The target is a stress-response A/B barrel domain-containing protein from Desulfovibrionaceae.

Target sequence: MLKHIVWWTLKDEAEGATGAENGRKMLEMLRGLEGRIPSLRSIDVSMEFLGSTTEPCQIILLSTHDDAEGLKAYAEHPEHMKCVEFIKKIVASRKAIDFIV

Starting antibody Fv, with heavy and light chains each numbered sequentially: VH: DVQLQESGPSLVKPSQTLSLTCSVTGDSVTSNRWSWIRKFPGNRLEYMGFVLISGLIYYNPSLKSRISITRDTSKNQYYLDLNSVTTEDTATYYCANKSGKYWGQGTLVTVSA VL: DIVLTQSPATLSVTPGNSVSLSCRASQSIYKFLHWYQQKSHESPRLLIKYTSVLLSGIPSRFSGSGSGTDFTLSINSVETEDFGMYFCQQVLQLPLTFGGGTKLEIK

A model of the two together, with the target as the first chain:
Amino acid sequence: MLKHIVWWTLKDEAEGATGAENGRKMLEMLRGLEGRIPSLRSIDVSMEFLGSTTEPCQIILLSTHDDAEGLKAYAEHPEHMKCVEFIKKIVASRKAIDFIV
Amino acid sequence: DVQLQESGPSLVKPSQTLSLTCSVTGDSVTSNRWSWIRKFPGNRLEYMGFVLISGLIYYNPSLKSRISITRDTSKNQYYLDLNSVTTEDTATYYCANKSGKYWGQGTLVTVSA
Amino acid sequence: DIVLTQSPATLSVTPGNSVSLSCRASQSIYKFLHWYQQKSHESPRLLIKYTSVLLSGIPSRFSGSGSGTDFTLSINSVETEDFGMYFCQQVLQLPLTFGGGTKLEIK
């Protein structure tokens, strides 16, 4: 099983909205992928962080996939690409970790 | 190894509810995505619906008012209920995981007076 | 709904010869297509995922190709255990749909 972790920081303003407004829209878009992408086993998205967090982060995604082919299929899926097109306009930074369990 | 087995009646009368059980071994019913698929006479396959790991459920719009899918974690089972059946619901019913890697053996259900 | 049309409906072949099975989608499904085999009195068996990725344990004589709307399952040097039904399935969008099947039978 493959775990995919991505976290972002957001622009203060973009697309006629604040970072907070864009973050909530991004959260809803990403959560909406659940059940619509066959290679996406599970998805968790959050904007709520504990004070123990050390990394700059405003939104985080954790997804699971069967294997690397499943992750590739997820990344290339048209519904995911719609999310990516919006995210590119509003994101300040992105980091990702992919690991096998 | 994950194994799936369907159980339930082989004969159901029109207007009744068709109820099937899928027993899951080798995995937790909450650790995978689980589906119901049926094969009609003449080899037409229909994807009926599935339940996600989160517990969210999808129903094929063609069945939306008649279908219910549920899970029981204590028995490690998931279920199909199909209401108000007609002879057109005669099919072999399969449980499967959503990826299509694991399938039950299938159970033929005949809807007849 | 995305409609998948499989052709031919029946394909007769002598063991040792090669065959190709066609699946056509009513709209682009990119590479989001799976292939299943179902022999008499058996459950469907997933052979190929995402157009061309063979599942573990599937003989290398099976291969898949295509993109967009036209897809092909190829079997090089058909063996007697290969006879049965073959179904394509689109996995792009809900509802997930199957083709009508191709029966592969001995000539």

All structures and changes in binding described here are computed predictions, and none has been checked by experiment.

The first round pairs heavy L52G with light Y50I, and predicted affinity decreases. In the starting design, heavy Leu52 rests against the target's Glu34 and Gly35, while light Tyr50 covers its helical Ala73. The variant cannot be placed on the target with confidence. Removing one side chain and shrinking another plausibly takes away supporting surface, but their effects cannot be separated. The starting design remains the incumbent, the best so far.

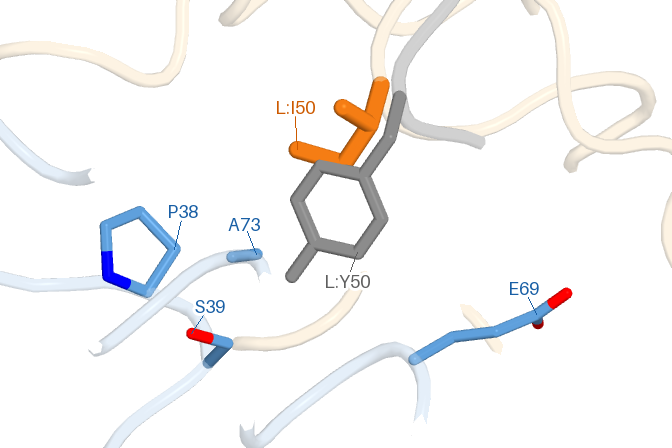
Light Y50I near target Pro38, Ser39, Glu69 and Ala73, with the old side chain in gray, the new one in orange and target residues in blue. Throughout, dashed lines are the polar contacts of just the one model drawn; the text follows the consensus of the predictions, so the two can differ.

Round 2 tries light L94Y, which leaves predicted affinity essentially unchanged. Leu94 only grazes the target loop at Gly35 and Arg36, whereas tyrosine lies against both and reaches Pro38. Other small gains appear, but light Phe32 loses touch with target Pro78 and light Val91 with Pro38. Gains and losses may cancel, and the incumbent stays.

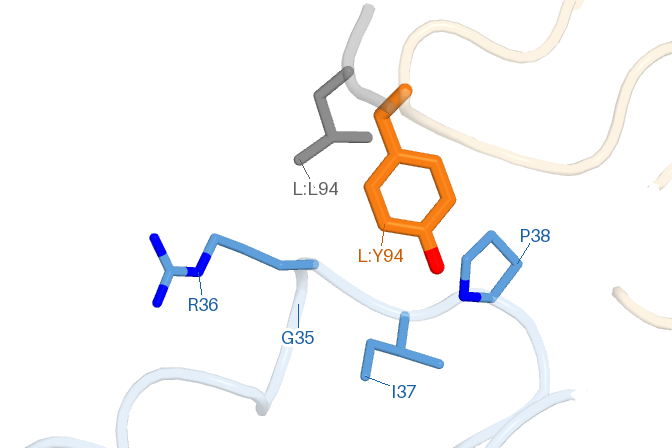
Light L94Y beside target Gly35, Arg36, Ile37 and Pro38.

With light K31Y in round 3, predicted affinity is higher. Lys31, in CDR-L1, has no lasting contact with the target. Tyrosine leans on the target's helical Glu76 and hydrogen bonds to it. Although lysine complements glutamate in charge, the stiffer ring seems better able to hold a polar group in place. Light Phe32 again leaves Pro78, yet this variant becomes the incumbent.

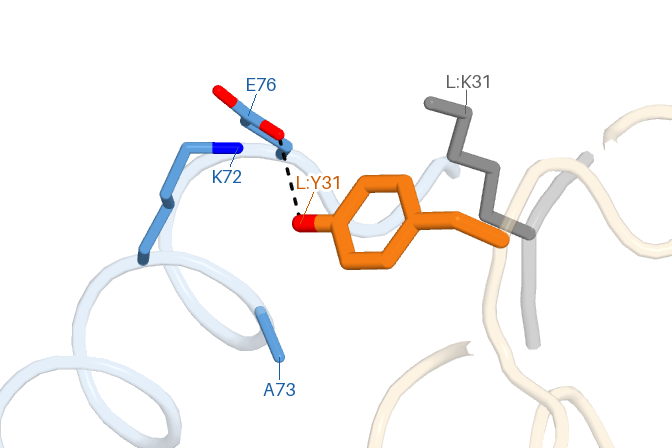
Light K31Y with target Lys72, Ala73 and Glu76.

Round 4 combines heavy L56F, heavy S99N and light K49A, and predicted affinity decreases sharply. Heavy Phe56 extends leucine's contact with target Glu34 to Gly35, and heavy Asn99 gains a hydrogen bond to Asp66. Light Ala49, however, gives up the salt bridge from this framework position to target Asp67. That loss is a likely cause, although heavy Lys101 picks up Asp67 and no substitution is tested alone. All three are discarded.

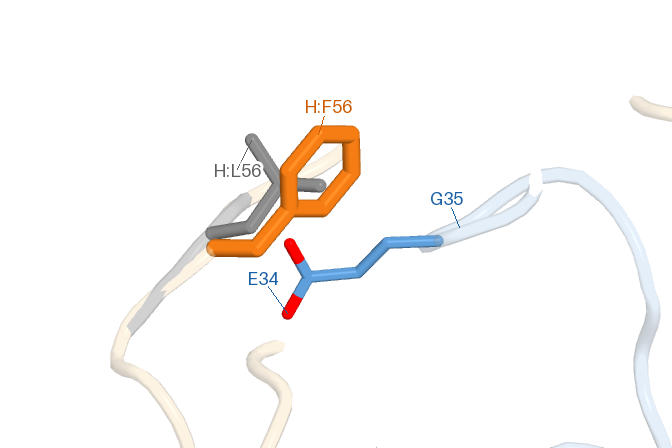
Heavy L56F next to target Glu34 and Gly35.

Heavy S99G and light L92Y follow in round 5, giving lower predicted affinity. Glycine drops the faint contact of heavy Ser99 with target Asp66. Light Tyr92, in CDR-L3, does what leucine did, lying against target His77 and Pro78 while its backbone hydrogen bonds to His77. These contacts do little to explain the decline, and the incumbent holds.

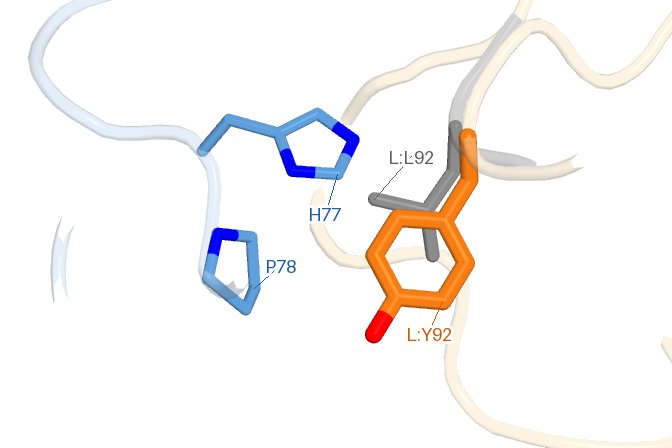
Light L92Y at target His77 and Pro78.

In round 6, heavy N32D and light F32Y together increase predicted affinity. Heavy Asn32 only brushes Arg41, on a target strand, but the similarly sized aspartate forms a salt bridge with it. Light Tyr32 keeps phenylalanine's contacts with target Ala73 and His77 and adds hydrogen bonds to their backbones, though light Tyr31 no longer leans on Glu76. Each substitution adds a polar partner with little change of shape, so either or both may be responsible. The pair is carried forward.

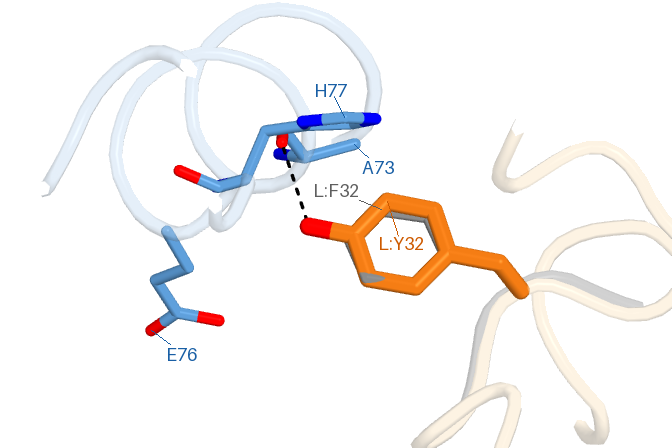
Light F32Y beside target Ala73, Glu76 and His77.

Round 7 makes the single substitution light Y32K, and predicted affinity is much lower. No reliable bound arrangement emerges. Lysine can donate hydrogen bonds, but it probably cannot replace a flat ring that fits against target Ala73 and His77 while presenting a hydroxyl to their backbones. Tyr32 is retained.

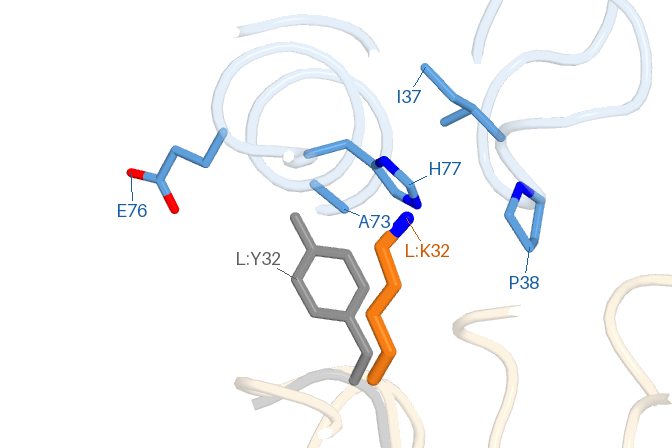
Light Y32K, laid onto the earlier design's pose, with target Ile37, Pro38, Ala73, Glu76 and His77.

For light Y50L with light L92F, in round 8, predicted affinity decreases. Light Tyr50 spans Glu69 and Ala73, a turn apart on the target helix, while leucine reaches only Ala73. Light Phe92 reproduces the contacts of Leu92, so a ring again adds nothing evident there. A close approach of like charges, heavy Arg33 and target Arg41, disappears, but the reduced coverage of the helix may matter more. The incumbent stands.

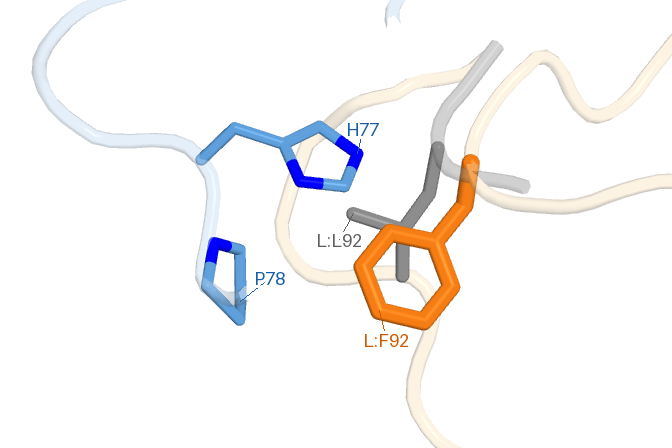
Light L92F against target His77 and Pro78.

Round 9 introduces heavy L56I, light Y32R and light L92V, and predicted affinity is far lower. The replaced residues had met target Glu34, Ala73, His77 and Pro78, and the variant's position is too uncertain to assign new contacts. Arginine at light 32 is a natural suspect, since lysine alone has a similar effect, but the other substitutions may contribute. None is kept.

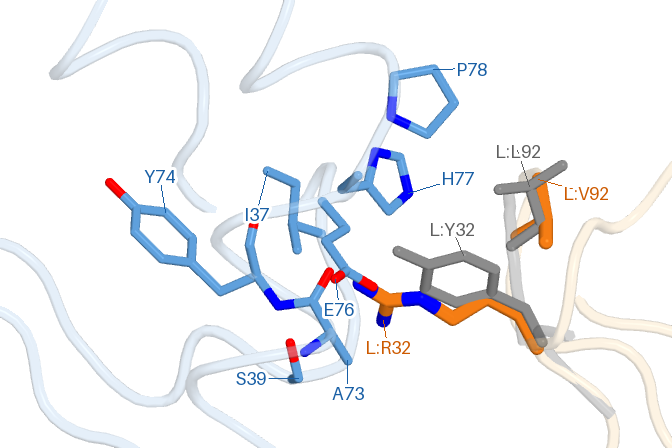
Light Y32R and L92V, laid onto the earlier design's pose, with target Ile37, Ser39, Ala73, Tyr74, Glu76, His77 and Pro78.

Round 10 brings heavy L52V, L56R and K98L, and predicted affinity increases. The direct contacts hardly suggest this. Val52 preserves the contact with target Glu34, Arg56 only skims Arg31, Gly32 and Glu34, and Leu98 gives up lysine's hydrogen bond to the Pro38 backbone.

The gains lie among their neighbors. Heavy Phe50 settles against target Gly35, the backbone of heavy Ser54 bonds to Glu34, and heavy Tyr58 bonds to the Glu34 backbone. Heavy Arg33 also no longer crowds target Arg41. CDR-H2 appears to seat better on the target loop, though no single substitution can be credited. All three enter the incumbent.

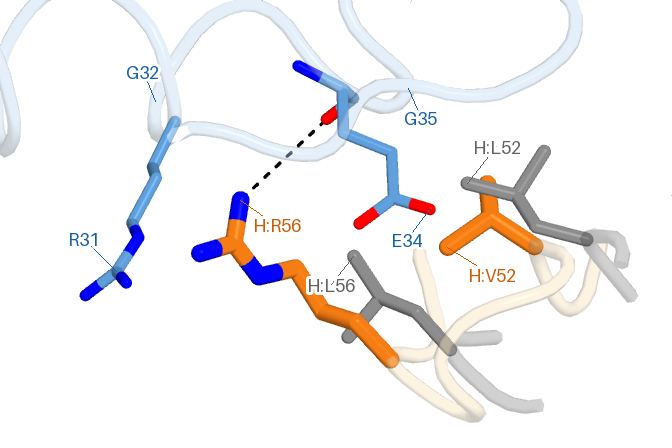
Heavy L52V and L56R with target Arg31, Gly32, Glu34 and Gly35.

Predicted affinity is lower in round 11, with heavy F50N, heavy Y58I and light Y32W. Heavy Asn50 loses target Gly35, and heavy Ile58 still touches it but has no hydroxyl for the Glu34 backbone. Light Trp32 covers target Ala73, Glu76 and His77 without tyrosine's hydrogen bonds. Heavy Arg56 gains a salt bridge to Glu34 as heavy Ser54 loses its backbone bond. The lost hydrogen bonds plausibly outweigh the gains, and the variant is set aside.

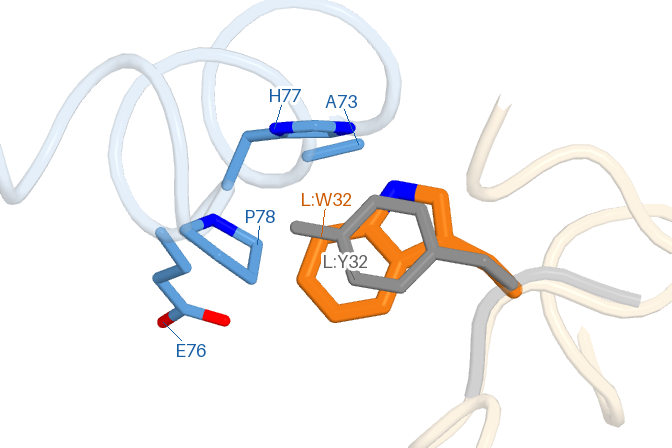
Light Y32W with target Ala73, Glu76, His77 and Pro78.

Round 12 tests heavy R33S, heavy R56K and light Y31K, and predicted affinity decreases. Heavy Arg33 hydrogen bonds to the backbones of target Pro38 and Leu40 and lies along Arg41, whereas serine seems too short to do more than graze Arg41. Light Lys31 abandons target Ala73 and Glu76, reversing round 3. Heavy Lys56 forms a salt bridge with Glu34, again with loss of the Ser54 backbone bond. The incumbent is unchanged.

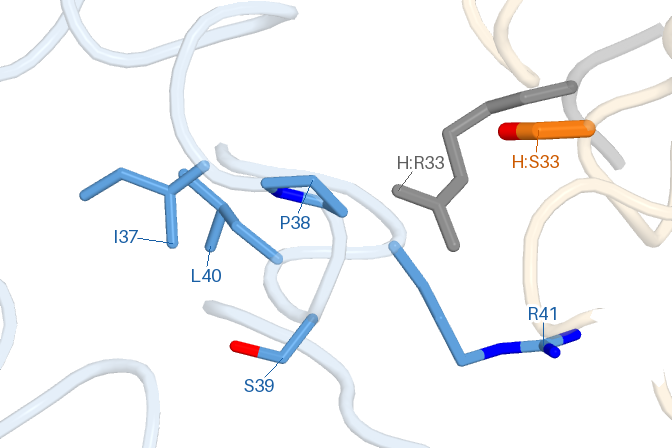
Heavy R33S beside target Ile37, Pro38, Ser39, Leu40 and Arg41.

Round 13 repeats heavy R33S and light Y31K, now with heavy S31N, and predicted affinity is again lower. Heavy Asn31 keeps the hydrogen bond to target Arg41, as expected for a bond made by the binder's backbone. Heavy Arg56 pairs with Glu34, and the losses of round 12 recur. This implicates the two shared substitutions without dividing the cost between them, and the incumbent remains.

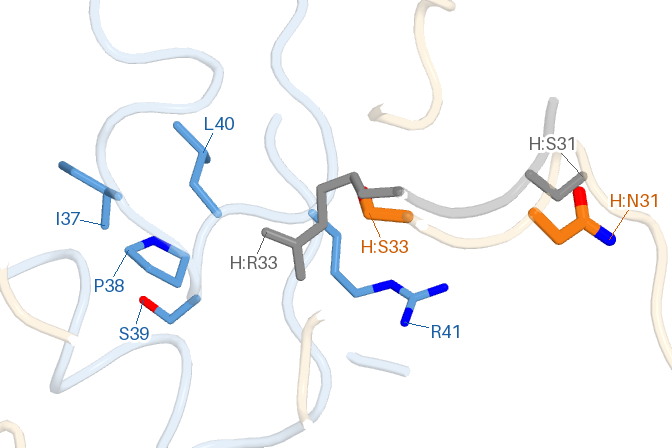
Heavy R33S and S31N with target Ile37, Pro38, Ser39, Leu40 and Arg41.

Light Y32I and light V53S, in round 14, decrease predicted affinity. Ile32 retains only a slight touch on target Ala73, without the hydrogen bonds or the His77 contact, and light Tyr31 also leaves Ala73. Ser53 exchanges valine's contact with target Glu69 for a hydrogen bond, which apparently cannot offset the missing ring. Neither is adopted.

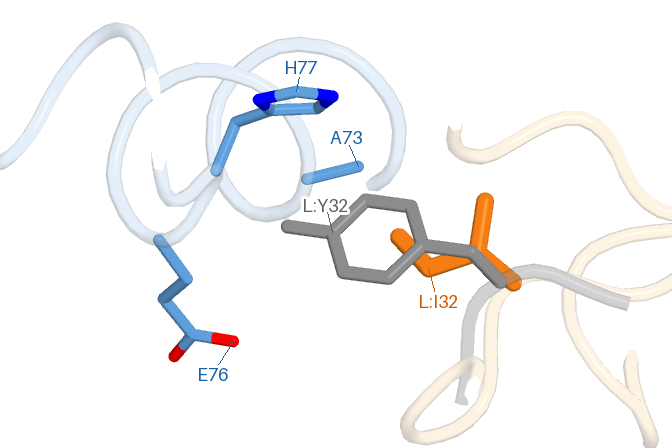
Light Y32I near target Ala73, Glu76 and His77.

After light Y30G in round 15, predicted affinity is about the same. The contact of Tyr30 with target Pro78 vanishes, while heavy Ile53 gains one with Ser42. This ring seems dispensable, perhaps because light Leu92 also covers Pro78. With no clear gain, the incumbent stays.

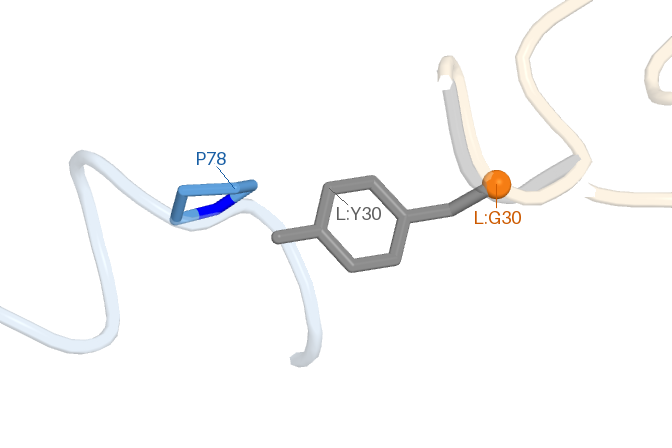
Light Y30G beside target Pro78.

Round 16 pairs heavy Y58H with heavy S99I, and predicted affinity shows little change. His58 stays against target Gly35 but lacks the bond to the Glu34 backbone. Ile99 only brushes Pro38 and Asp66. The Tyr58 hydrogen bond therefore looks nonessential, at least in this pairing, and the incumbent is kept.

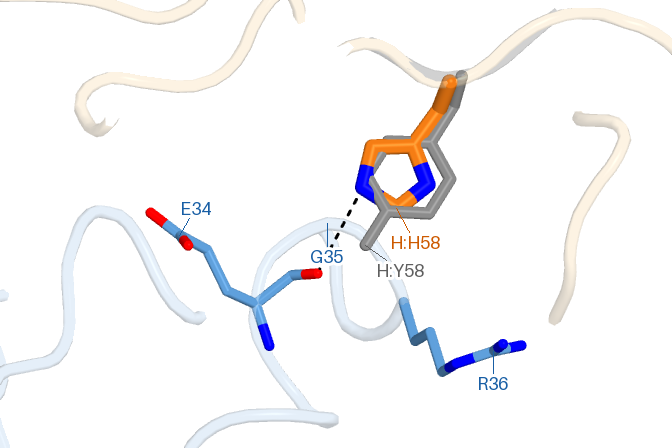
Heavy Y58H with target Glu34, Gly35 and Arg36.

The best design overall comes from round 10 and carries heavy N32D, L52V, L56R and K98L with light K31Y and F32Y. Its interface is modeled with confidence, and its predicted affinity is much higher than at the start.

Final sequence: VH: DVQLQESGPSLVKPSQTLSLTCSVTGDSVTSDRWSWIRKFPGNRLEYMGFVVISGRIYYNPSLKSRISITRDTSKNQYYLDLNSVTTEDTATYYCANLSGKYWGQGTLVTVSA VL: DIVLTQSPATLSVTPGNSVSLSCRASQSIYYYLHWYQQKSHESPRLLIKYTSVLLSGIPSRFSGSGSGTDFTLSINSVETEDFGMYFCQQVLQLPLTFGGGTKLEIK

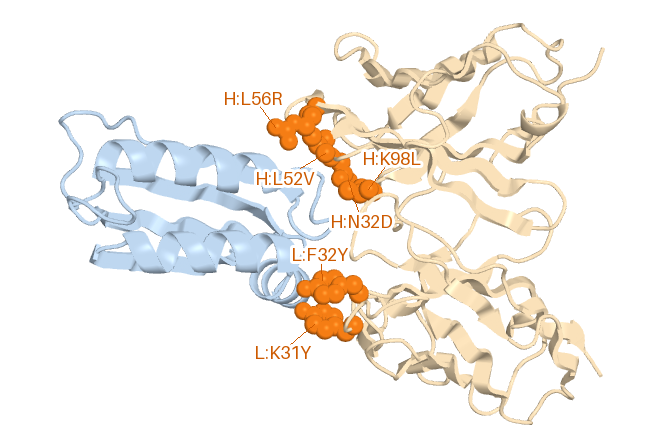
The final complex, with the target in pale blue, the binder in pale orange and side chains that differ from the start as orange spheres.

Against the target surface from Glu69 to Pro78, the predictions favor tyrosines: at light 31 to bond with Glu76, at light 32 to fit against Ala73 and His77 and bond to their backbones, and at light 50 to span Glu69 and Ala73. Leucine suffices at light 92, and lysine at light 49 complements target Asp67. On the heavy chain, they favor aspartate at 32 opposite target Arg41, arginine at 33 to reach the Pro38 and Leu40 backbones, and a close fit to Glu34 and Gly35 from Phe50, Val52, Ser54 and a ring at 58. Light 30 and 94 appear tolerant.

The predictions most clearly disfavor a long, positively charged side chain at light 32. Variants that shorten heavy Arg33, light Lys49 or light Tyr50 also fare worse, though always alongside other substitutions. A new salt bridge or hydrogen bond is no assurance of higher predicted affinity when established contacts are lost with it.